# Substitutions in a minibinder against a probable Fe(2+)-trafficking protein

A phenylalanine presented on a loop is the most distinctive residue of this site on the probable Fe(2+)-trafficking protein of Francisella tularensis subsp. tularensis. The binder was a helical protein of 92 residues.

Target sequence: MTKVFCKKYHQELDAIPFQPLPGELGKKIHNEISNKAWQAWLAHQTILINEYRLNLIEPKAKEFLKEEMHKFLFEGKEEKPEQFSEI

Starting design: DVNARRIGKIIEEIIEEAKKEAPPEISDEDIADIVYFVAQYNAKDLAELVKKYPPDDPKFIKEKEKLKKKLIKEALKILRSLQKRAKAKAAQ

A model of the two together, with the target as the first chain:
Amino acid sequence: MTKVFCKKYHQELDAIPFQPLPGELGKKIHNEISNKAWQAWLAHQTILINEYRLNLIEPKAKEFLKEEMHKFLFEGKEEKPEQFSEI
Amino acid sequence: DVNARRIGKIIEEIIEEAKKEAPPEISDEDIADIVYFVAQYNAKDLAELVKKYPPDDPKFIKEKEKLKKKLIKEALKILRSLQKRAKAKAAQ
Repeated sequence: MTKVFCKKYHQELDAIPFQPLPGELGKKIHNEISNKAWQAWLAHQTILINEYRLNLIEPKAKEFLKEEMHKFLFEGKEEKPEQFSEI
Repeated sequence: DVNARRIGKIIEEIIEEAKKEAPPEISDEDIADIVYFVAQYNAKDLAELVKKYPPDDPKFIKEKEKLKKKLIKEALKILRSLQKRAKAKAAQ
């Protein structure tokens, strides 16, 4: 029922049902990312965890997943293609 | 959103209870991270719980405690497995 303007898909979509991560990053994601985008990230995260055999309590694995999450949610090339930056 | 806040409170309760049983080498931050991870797998159940029962309903209290116990058990299982893997890697 609650809507957010999703920064990944650039449209108004259903919000994530609850703050998905602790702290300010979790608040940012909750306010700026739709449940649709979040579910897509969770599916991608599962692939990354399995492909790289990541241990979620290891600092390097946590840093890697945090970087991939930011890229996936906020830095998607497919969402803002280079056509905008071409001369 | 009132229901998002209610779910957040349930997640915080799970974190605090999991801290009491988690392996001592695991930081509070890692416990919280794994509880949030588990909550994402169970987001539908959490959403349905708060939709179905108002906060003062005795059935809410009962069903909340059932779901909390399930999620704590899942989180501790994951934490123990990750700790075992870390110990095995360190022994190499």

At the start, binder Ile7, Ile11, Ala39, Ala43 and Leu46 surrounded that phenylalanine, Phe18, while binder helices 2 and 3 covered target Leu56 and Ile57. All structures and binding outcomes were computed, and none was measured. Each trial was built on, and compared with, the best design so far, termed the working design.

## Trial 1: I7V and D30F

The predicted consequence of I7V with D30F was greatly weakened binding. In binder helix 2, Asp30 had formed a salt bridge with target Lys62; Phe30 gave this up and lay against target Leu56 and Ile57. Val7, in helix 1, still met target Phe18, but binder Ile34, Phe37 and Ala39 lost nonpolar contacts. Replacing a polar partner of the lysine with a bulky ring may have been costly, although neither substitution was tested alone. Both were discarded.

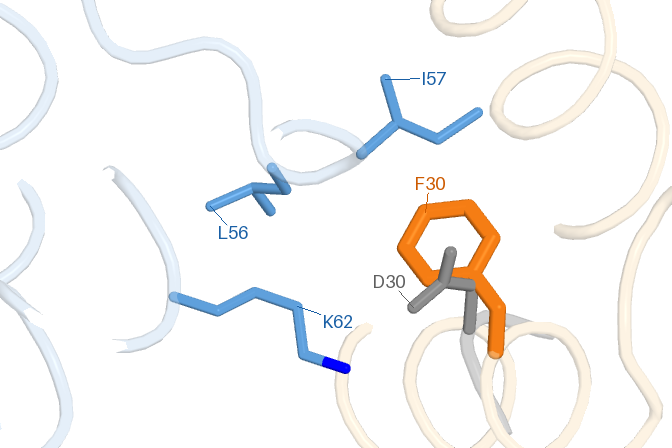
D30F is shown with target Leu56, Ile57 and Lys62, with the old side chain in gray, the new one in orange and target residues in blue. Each close-up shows one of several predicted models, with close polar atoms joined by dashes; a bond that most other predictions lack is treated as absent in the text.

## Trial 2: A43S

With A43S, predicted affinity was raised relative to the working design. This helix 2 position rested against target Phe18 both before and after. Serine adds a hydroxyl with little extra bulk, but the unchanged contact did not explain the gain. A43S was carried forward.

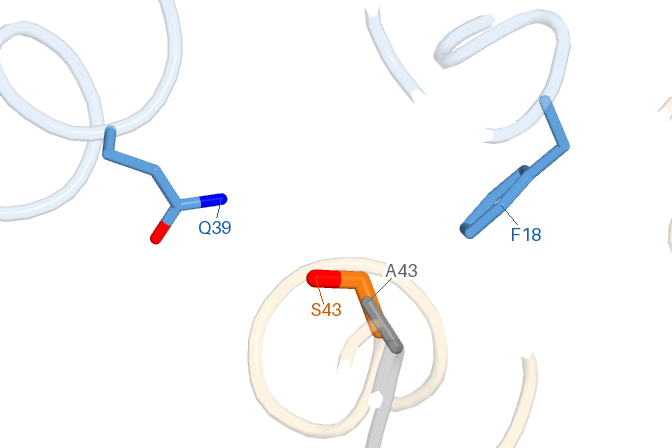
A43S is shown with target Phe18 and Gln39.

## Trial 3: E21R

The E21R variant was indistinguishable from the working design in modelled binding. Neither side chain at this helix 1 position made lasting contact with the target, which may explain why charge reversal was tolerated. Elsewhere, binder Gln40 lost contact with target Phe18 and Pro20 and its hydrogen bond to Trp38, without evident cost. E21R was not retained.

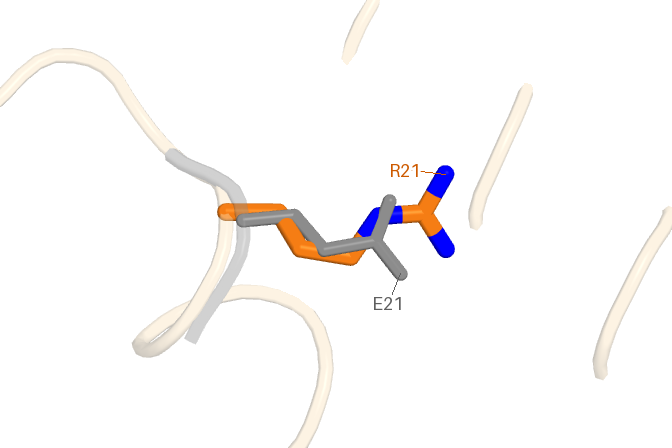
E21R is shown, with no target residue near enough to draw.

## Trial 4: D30N and A32T

Modelling D30N with A32T suggested slightly better binding. In helix 2, Asn30 stayed against target Ile57 and replaced the salt bridge to Lys62 with a hydrogen bond, while binder Glu29 took up a salt bridge to that lysine. Thr32 reached target Pro22, whereas Ala32 had lacked a consistent partner. Either the rearranged polar contacts or the added cover on the proline could have helped. Both substitutions joined the working design.

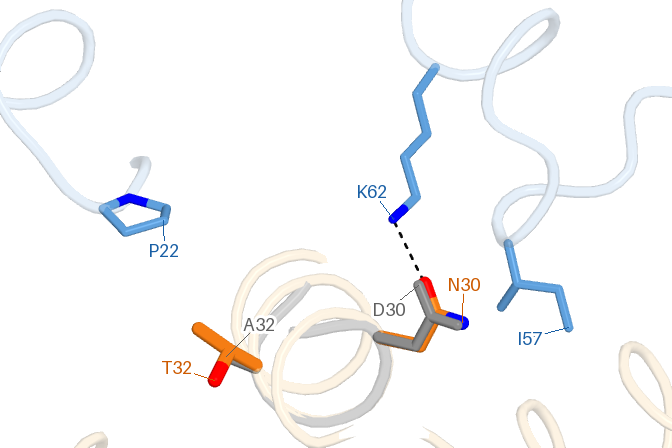
D30N and A32T are shown with target Pro22, Ile57 and Lys62.

## Trial 5: I7Y and Q40V

For I7Y with Q40V, the prediction was worse binding. Gln40, in helix 2, had hydrogen-bonded to target Trp38 and the Pro20 backbone. Val40 kept contact with target Phe18, Pro20 and Leu42 but lost both bonds. Tyr7, like Ile7, met target Phe18, yet binder Ala39 and Leu46 no longer did. The tyrosine may have crowded that cluster, or a branched nonpolar side chain may have suited position 40 poorly. The pair was discarded.

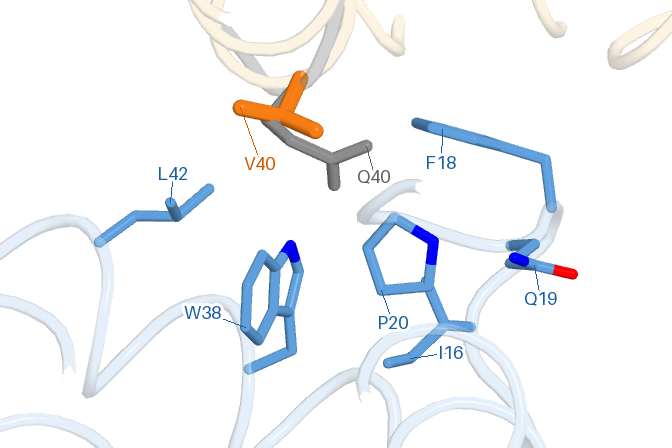
Q40V is shown with target residues including Phe18, Pro20, Trp38 and Leu42.

## Trial 6: Q40L and L82K

Q40L and L82K in the binder greatly weakened computed binding. Leu40 touched target Phe18, Pro20 and Trp38 without the glutamine's hydrogen bonds. In helix 3, Lys82 lost the leucine's contact with target Leu56 and its backbone hydrogen bond to Asn55. Farther along, binder Arg85 lost its bond to the target Arg53 backbone, and binder Lys89 its salt bridge with Glu58. A charge beside nonpolar target residues may have unsettled helix 3, though Leu40 could also have contributed. Neither was kept.

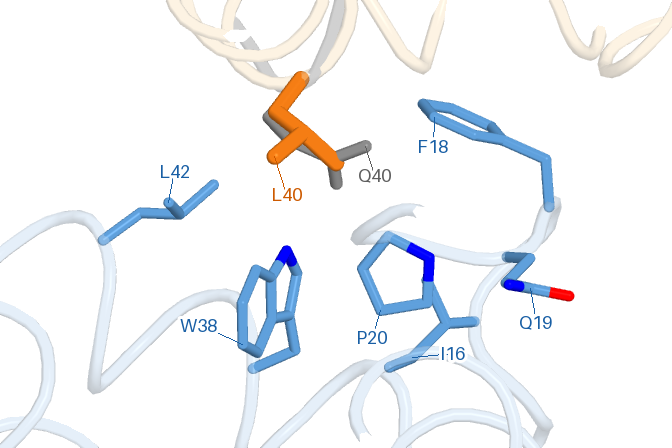
Q40L is shown with target residues including Phe18, Pro20, Trp38 and Leu42.

## Trial 7: E29Y and R85Q

The expected consequence of E29Y with R85Q was weakened binding. Tyr29, in helix 2, lay against target Lys62 but could not replace the glutamate's salt bridge. Gln85, in helix 3, lost the arginine's hydrogen bond to the target Arg53 backbone and only grazed Asn55. Either polar loss could have mattered, and the pair was discarded.

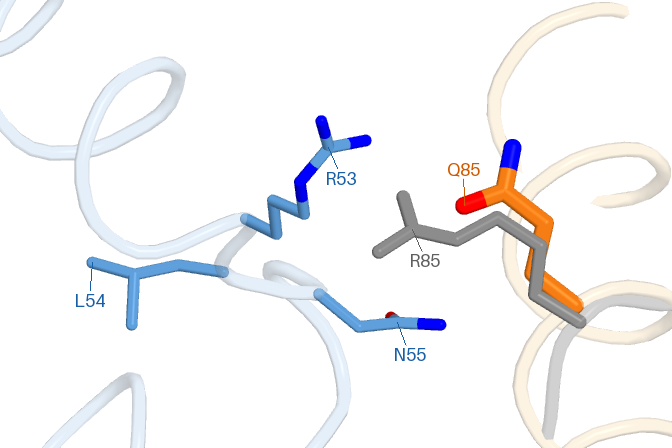
R85Q is shown with target Arg53, Leu54 and Asn55.

## Trial 8: A47W and A86N

With A47W and A86N, predicted affinity was neither raised nor lowered. Trp47, in helix 2, kept the alanine's contact with target Pro17 and extended to Met1. Position 86, in helix 3, remained marginal beside target Asn55, and binder Gln40 lost its bond to the target Pro20 backbone. Chain termini are often mobile, so reaching Met1 may have offered little. Neither was retained.

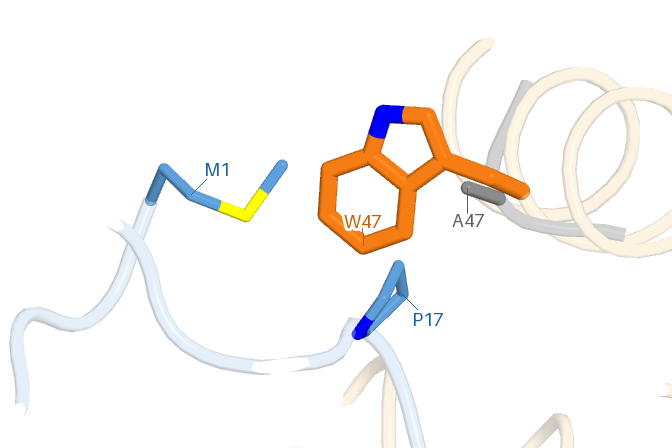
A47W is shown with target Met1 and Pro17.

## Trial 9: Y41W and S43V

Set against the working design, the variant with Y41W and S43V was equivalent in modelled binding. In helix 2, Trp41 stayed against target Leu42 but lost the tyrosine's hydrogen bonds to that residue's backbone and to Thr46. Val43 kept the serine's contact with target Phe18 and added Pro17. The effects may have been small or may have cancelled. The working design was unchanged.

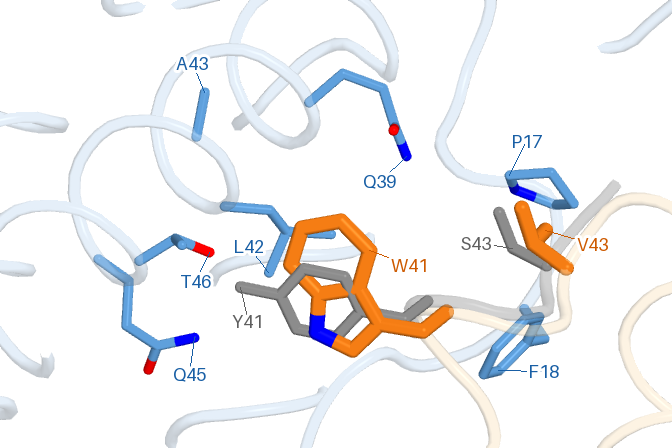
Y41W and S43V are shown with target residues including Pro17, Phe18, Leu42 and Thr46.

## Trial 10: N30Q

Modelling N30Q suggested unchanged binding. The longer amide still touched target Ile57 but no longer hydrogen-bonded to Lys62. Binder Ser43 gained a bond to target Gln39, while binder Gln40 lost its bond to Trp38. With binder Glu29 still paired to the lysine, the bond from position 30 was perhaps dispensable. Asn30 was kept.

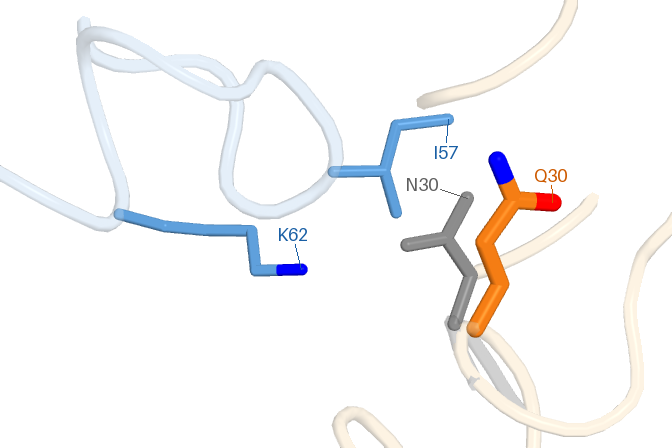
N30Q is shown with target Ile57 and Lys62.

## Trial 11: P54G

For P54G, the prediction was no change in binding. Neither proline nor the more flexible glycine engaged the target consistently from this binder loop. Binder Ile7 gained contact with target Pro17, and binder Gln40 shed the same contacts as in trial 3, again without apparent penalty. P54G was not retained.

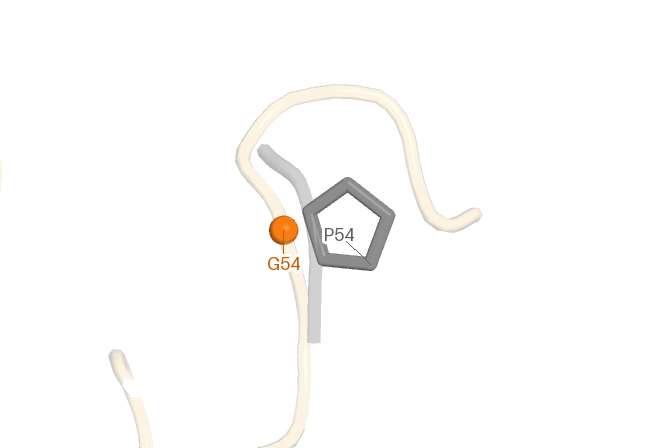
P54G is shown, with no target residue near enough to draw.

## Trial 12: Q40N and L82G

Q40N and L82G in the binder strengthened computed binding. The shorter Asn40 no longer leaned on target Pro20 but preserved the hydrogen bonds to its backbone and to Trp38. Gly82 gave up the leucine's packing against target Asn55, Leu56 and Ile57 while keeping the backbone bond to Asn55. New hydrogen bonds linked binder Asn30 to the target Ile57 backbone and binder Ser43 to target Gln39, and binder Ile7 reached Pro17. Reduced bulk may have let the helices seat more closely, although neither substitution could be credited alone. Both were carried forward.

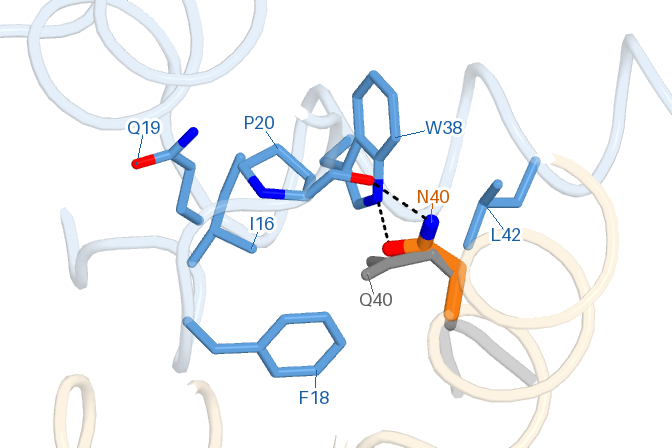
Q40N is shown with target residues including Phe18, Pro20, Trp38 and Leu42.

## Trial 13: A47F and R85Q

The predicted consequence of A47F with R85Q was preserved binding. Phe47, like the earlier tryptophan, reached target Met1 as well as Pro17. Gln85 lost the arginine's bonds to the backbone of target Arg53 and Leu54. This tolerance pointed toward E29Y as the liability in trial 7, although the background differed and Phe47 might have compensated. Neither was kept.

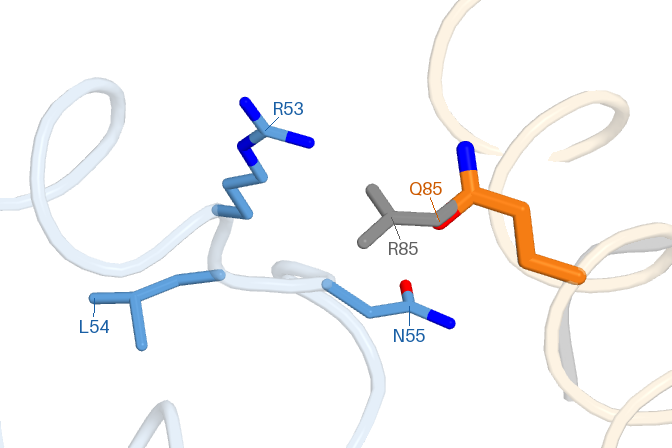
R85Q is shown with target Arg53, Leu54 and Asn55.

## Trial 14: N40S and Y41N

With N40S and Y41N, predicted affinity stayed level. Ser40 retained the hydrogen bond to target Trp38 and contact with Leu42, but not the bond to the Pro20 backbone. Asn41 lost the tyrosine's bonds to target Leu42, Gln45 and Thr46. Binder Phe37 gained contact with target Gln45, possibly offsetting the smaller side chains. The pair was not retained.

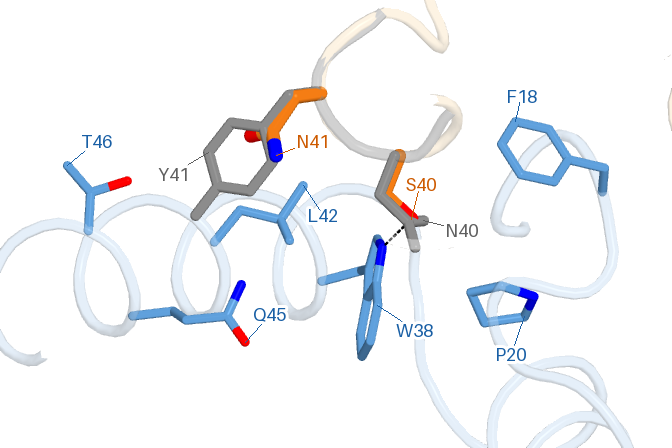
N40S and Y41N are shown with target residues including Trp38, Leu42, Gln45 and Thr46.

## Trial 15: D1S and Y41Q

The variant with D1S and Y41Q was indistinguishable from the working design in modelled binding. At the binder's amino terminus, Ser1 lost the aspartate's hydrogen bond to target Thr2. Gln41 only brushed the tyrosine's former partners, and binder Phe37 again met target Gln45. The hydrogen bonds from both positions appeared dispensable. The working design stood.

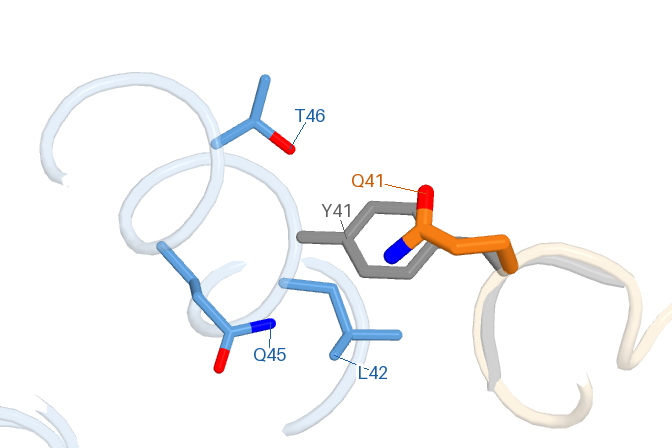
Y41Q is shown with target Leu42, Gln45 and Thr46.

## Trial 16: E21K and Y41H

Modelling E21K with Y41H suggested unchanged binding. Position 21 still had no regular target partner, and His41 retained only the hydrogen bond to target Gln45. Binder Phe37 and Gln83 gained contact with target Gln45 and Ile57, respectively, while binder Thr32 left Pro22. Position 41 again seemed permissive. Neither substitution was kept.

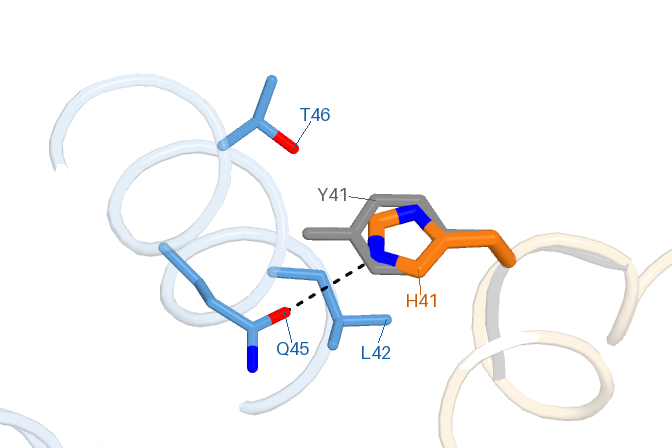
Y41H is shown with target Leu42, Gln45 and Thr46.

## Trial 17: D1S and Q83L

For D1S with Q83L, the prediction was essentially the same binding. Ser1 again lacked the bond to target Thr2, and binder Ser43 lost its bond to Gln39. In helix 3, Leu83 skimmed target Ile57 just as glutamine had, probably too lightly to benefit from being nonpolar. Neither was retained.

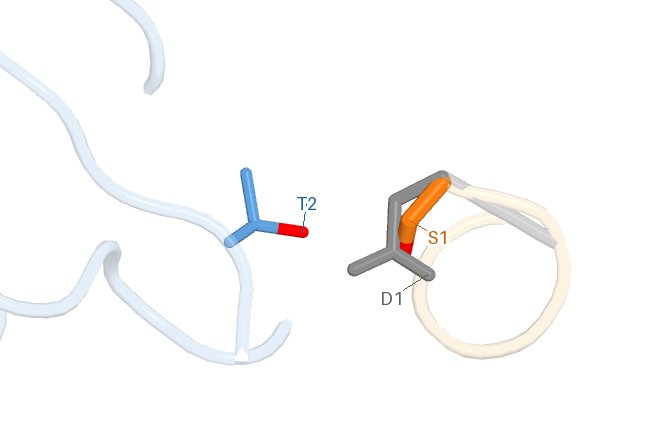
D1S is shown with target Thr2.

## Trial 18: N40G

N40G in the binder left computed binding about as it was. Glycine lost the asparagine's hydrogen bonds and made only glancing contact with target Phe18, Gln39 and Leu42. Binder Phe37 and Ile78 gained contact with target Gln45 and Leu56, respectively, while binder Ile34 left Ile57. Missing hydrogen bonds at position 40 were therefore unlikely to explain trials 5 and 6 by themselves. Asn40 was kept.

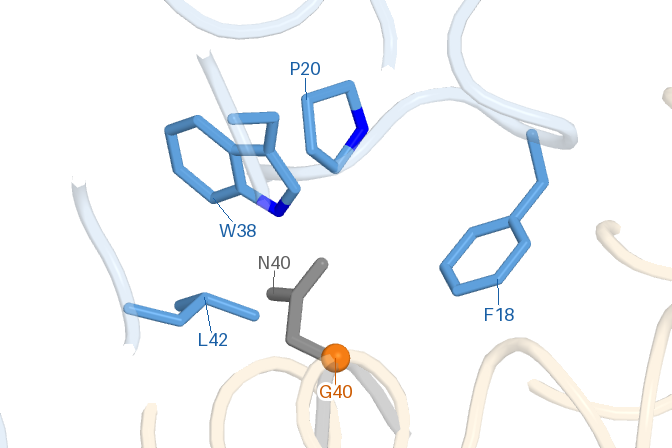
N40G is shown with target Phe18, Pro20, Trp38 and Leu42.

## Final design: D30N, A32T, Q40N, A43S and L82G

The working design from trial 12 was the best overall, with far better predicted binding than the start.

Final design: DVNARRIGKIIEEIIEEAKKEAPPEISDENITDIVYFVANYNSKDLAELVKKYPPDDPKFIKEKEKLKKKLIKEALKILRSGQKRAKAKAAQ

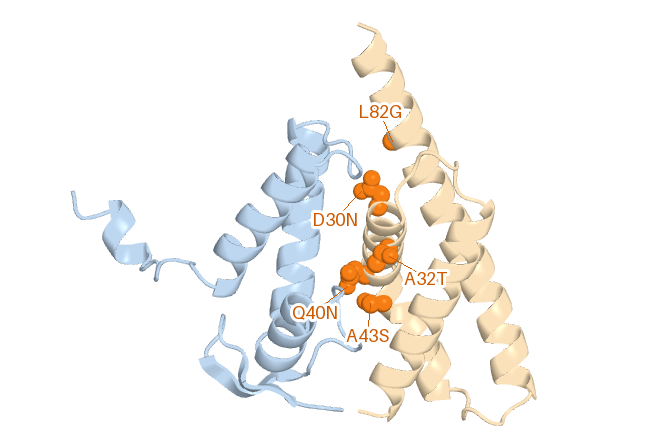
The final complex is shown with the target in pale blue, the binder in pale orange and side chains that differ from the start as orange spheres.

## What this target wants from a binder

The favored models covered two nonpolar regions. Binder Ile7, Ile11 and Ala39 enclosed target Phe18, with binder Thr32 and Tyr36 along the adjoining proline-rich loop, while binder Ile34 and Phe37 covered target Ile49, Leu56 and Ile57. Beside Phe18, the predictions favored serine over alanine at binder position 43, the only gain traced to a single substitution.

Near target Lys62, they favored an acid at binder position 29 and an amide at 30, with binder Asp33 also bridging to the lysine. Asn40 and Gly82 were favored as a pair, and position 40 also tolerated serine or glycine. Helix 3 met the target loop through hydrogen bonds from Gly82 and Arg85 and a salt bridge from Lys89 to target Glu58. Binder positions 1, 21, 41, 47, 54, 83 and 86 accepted the changes tried without predicted benefit.

The predictions disfavored variants with aromatic residues at binder positions 7, 29 or 30, valine at 7, valine or leucine at 40, or lysine at 82. Each was tested only in a pair, so these remain suspected liabilities.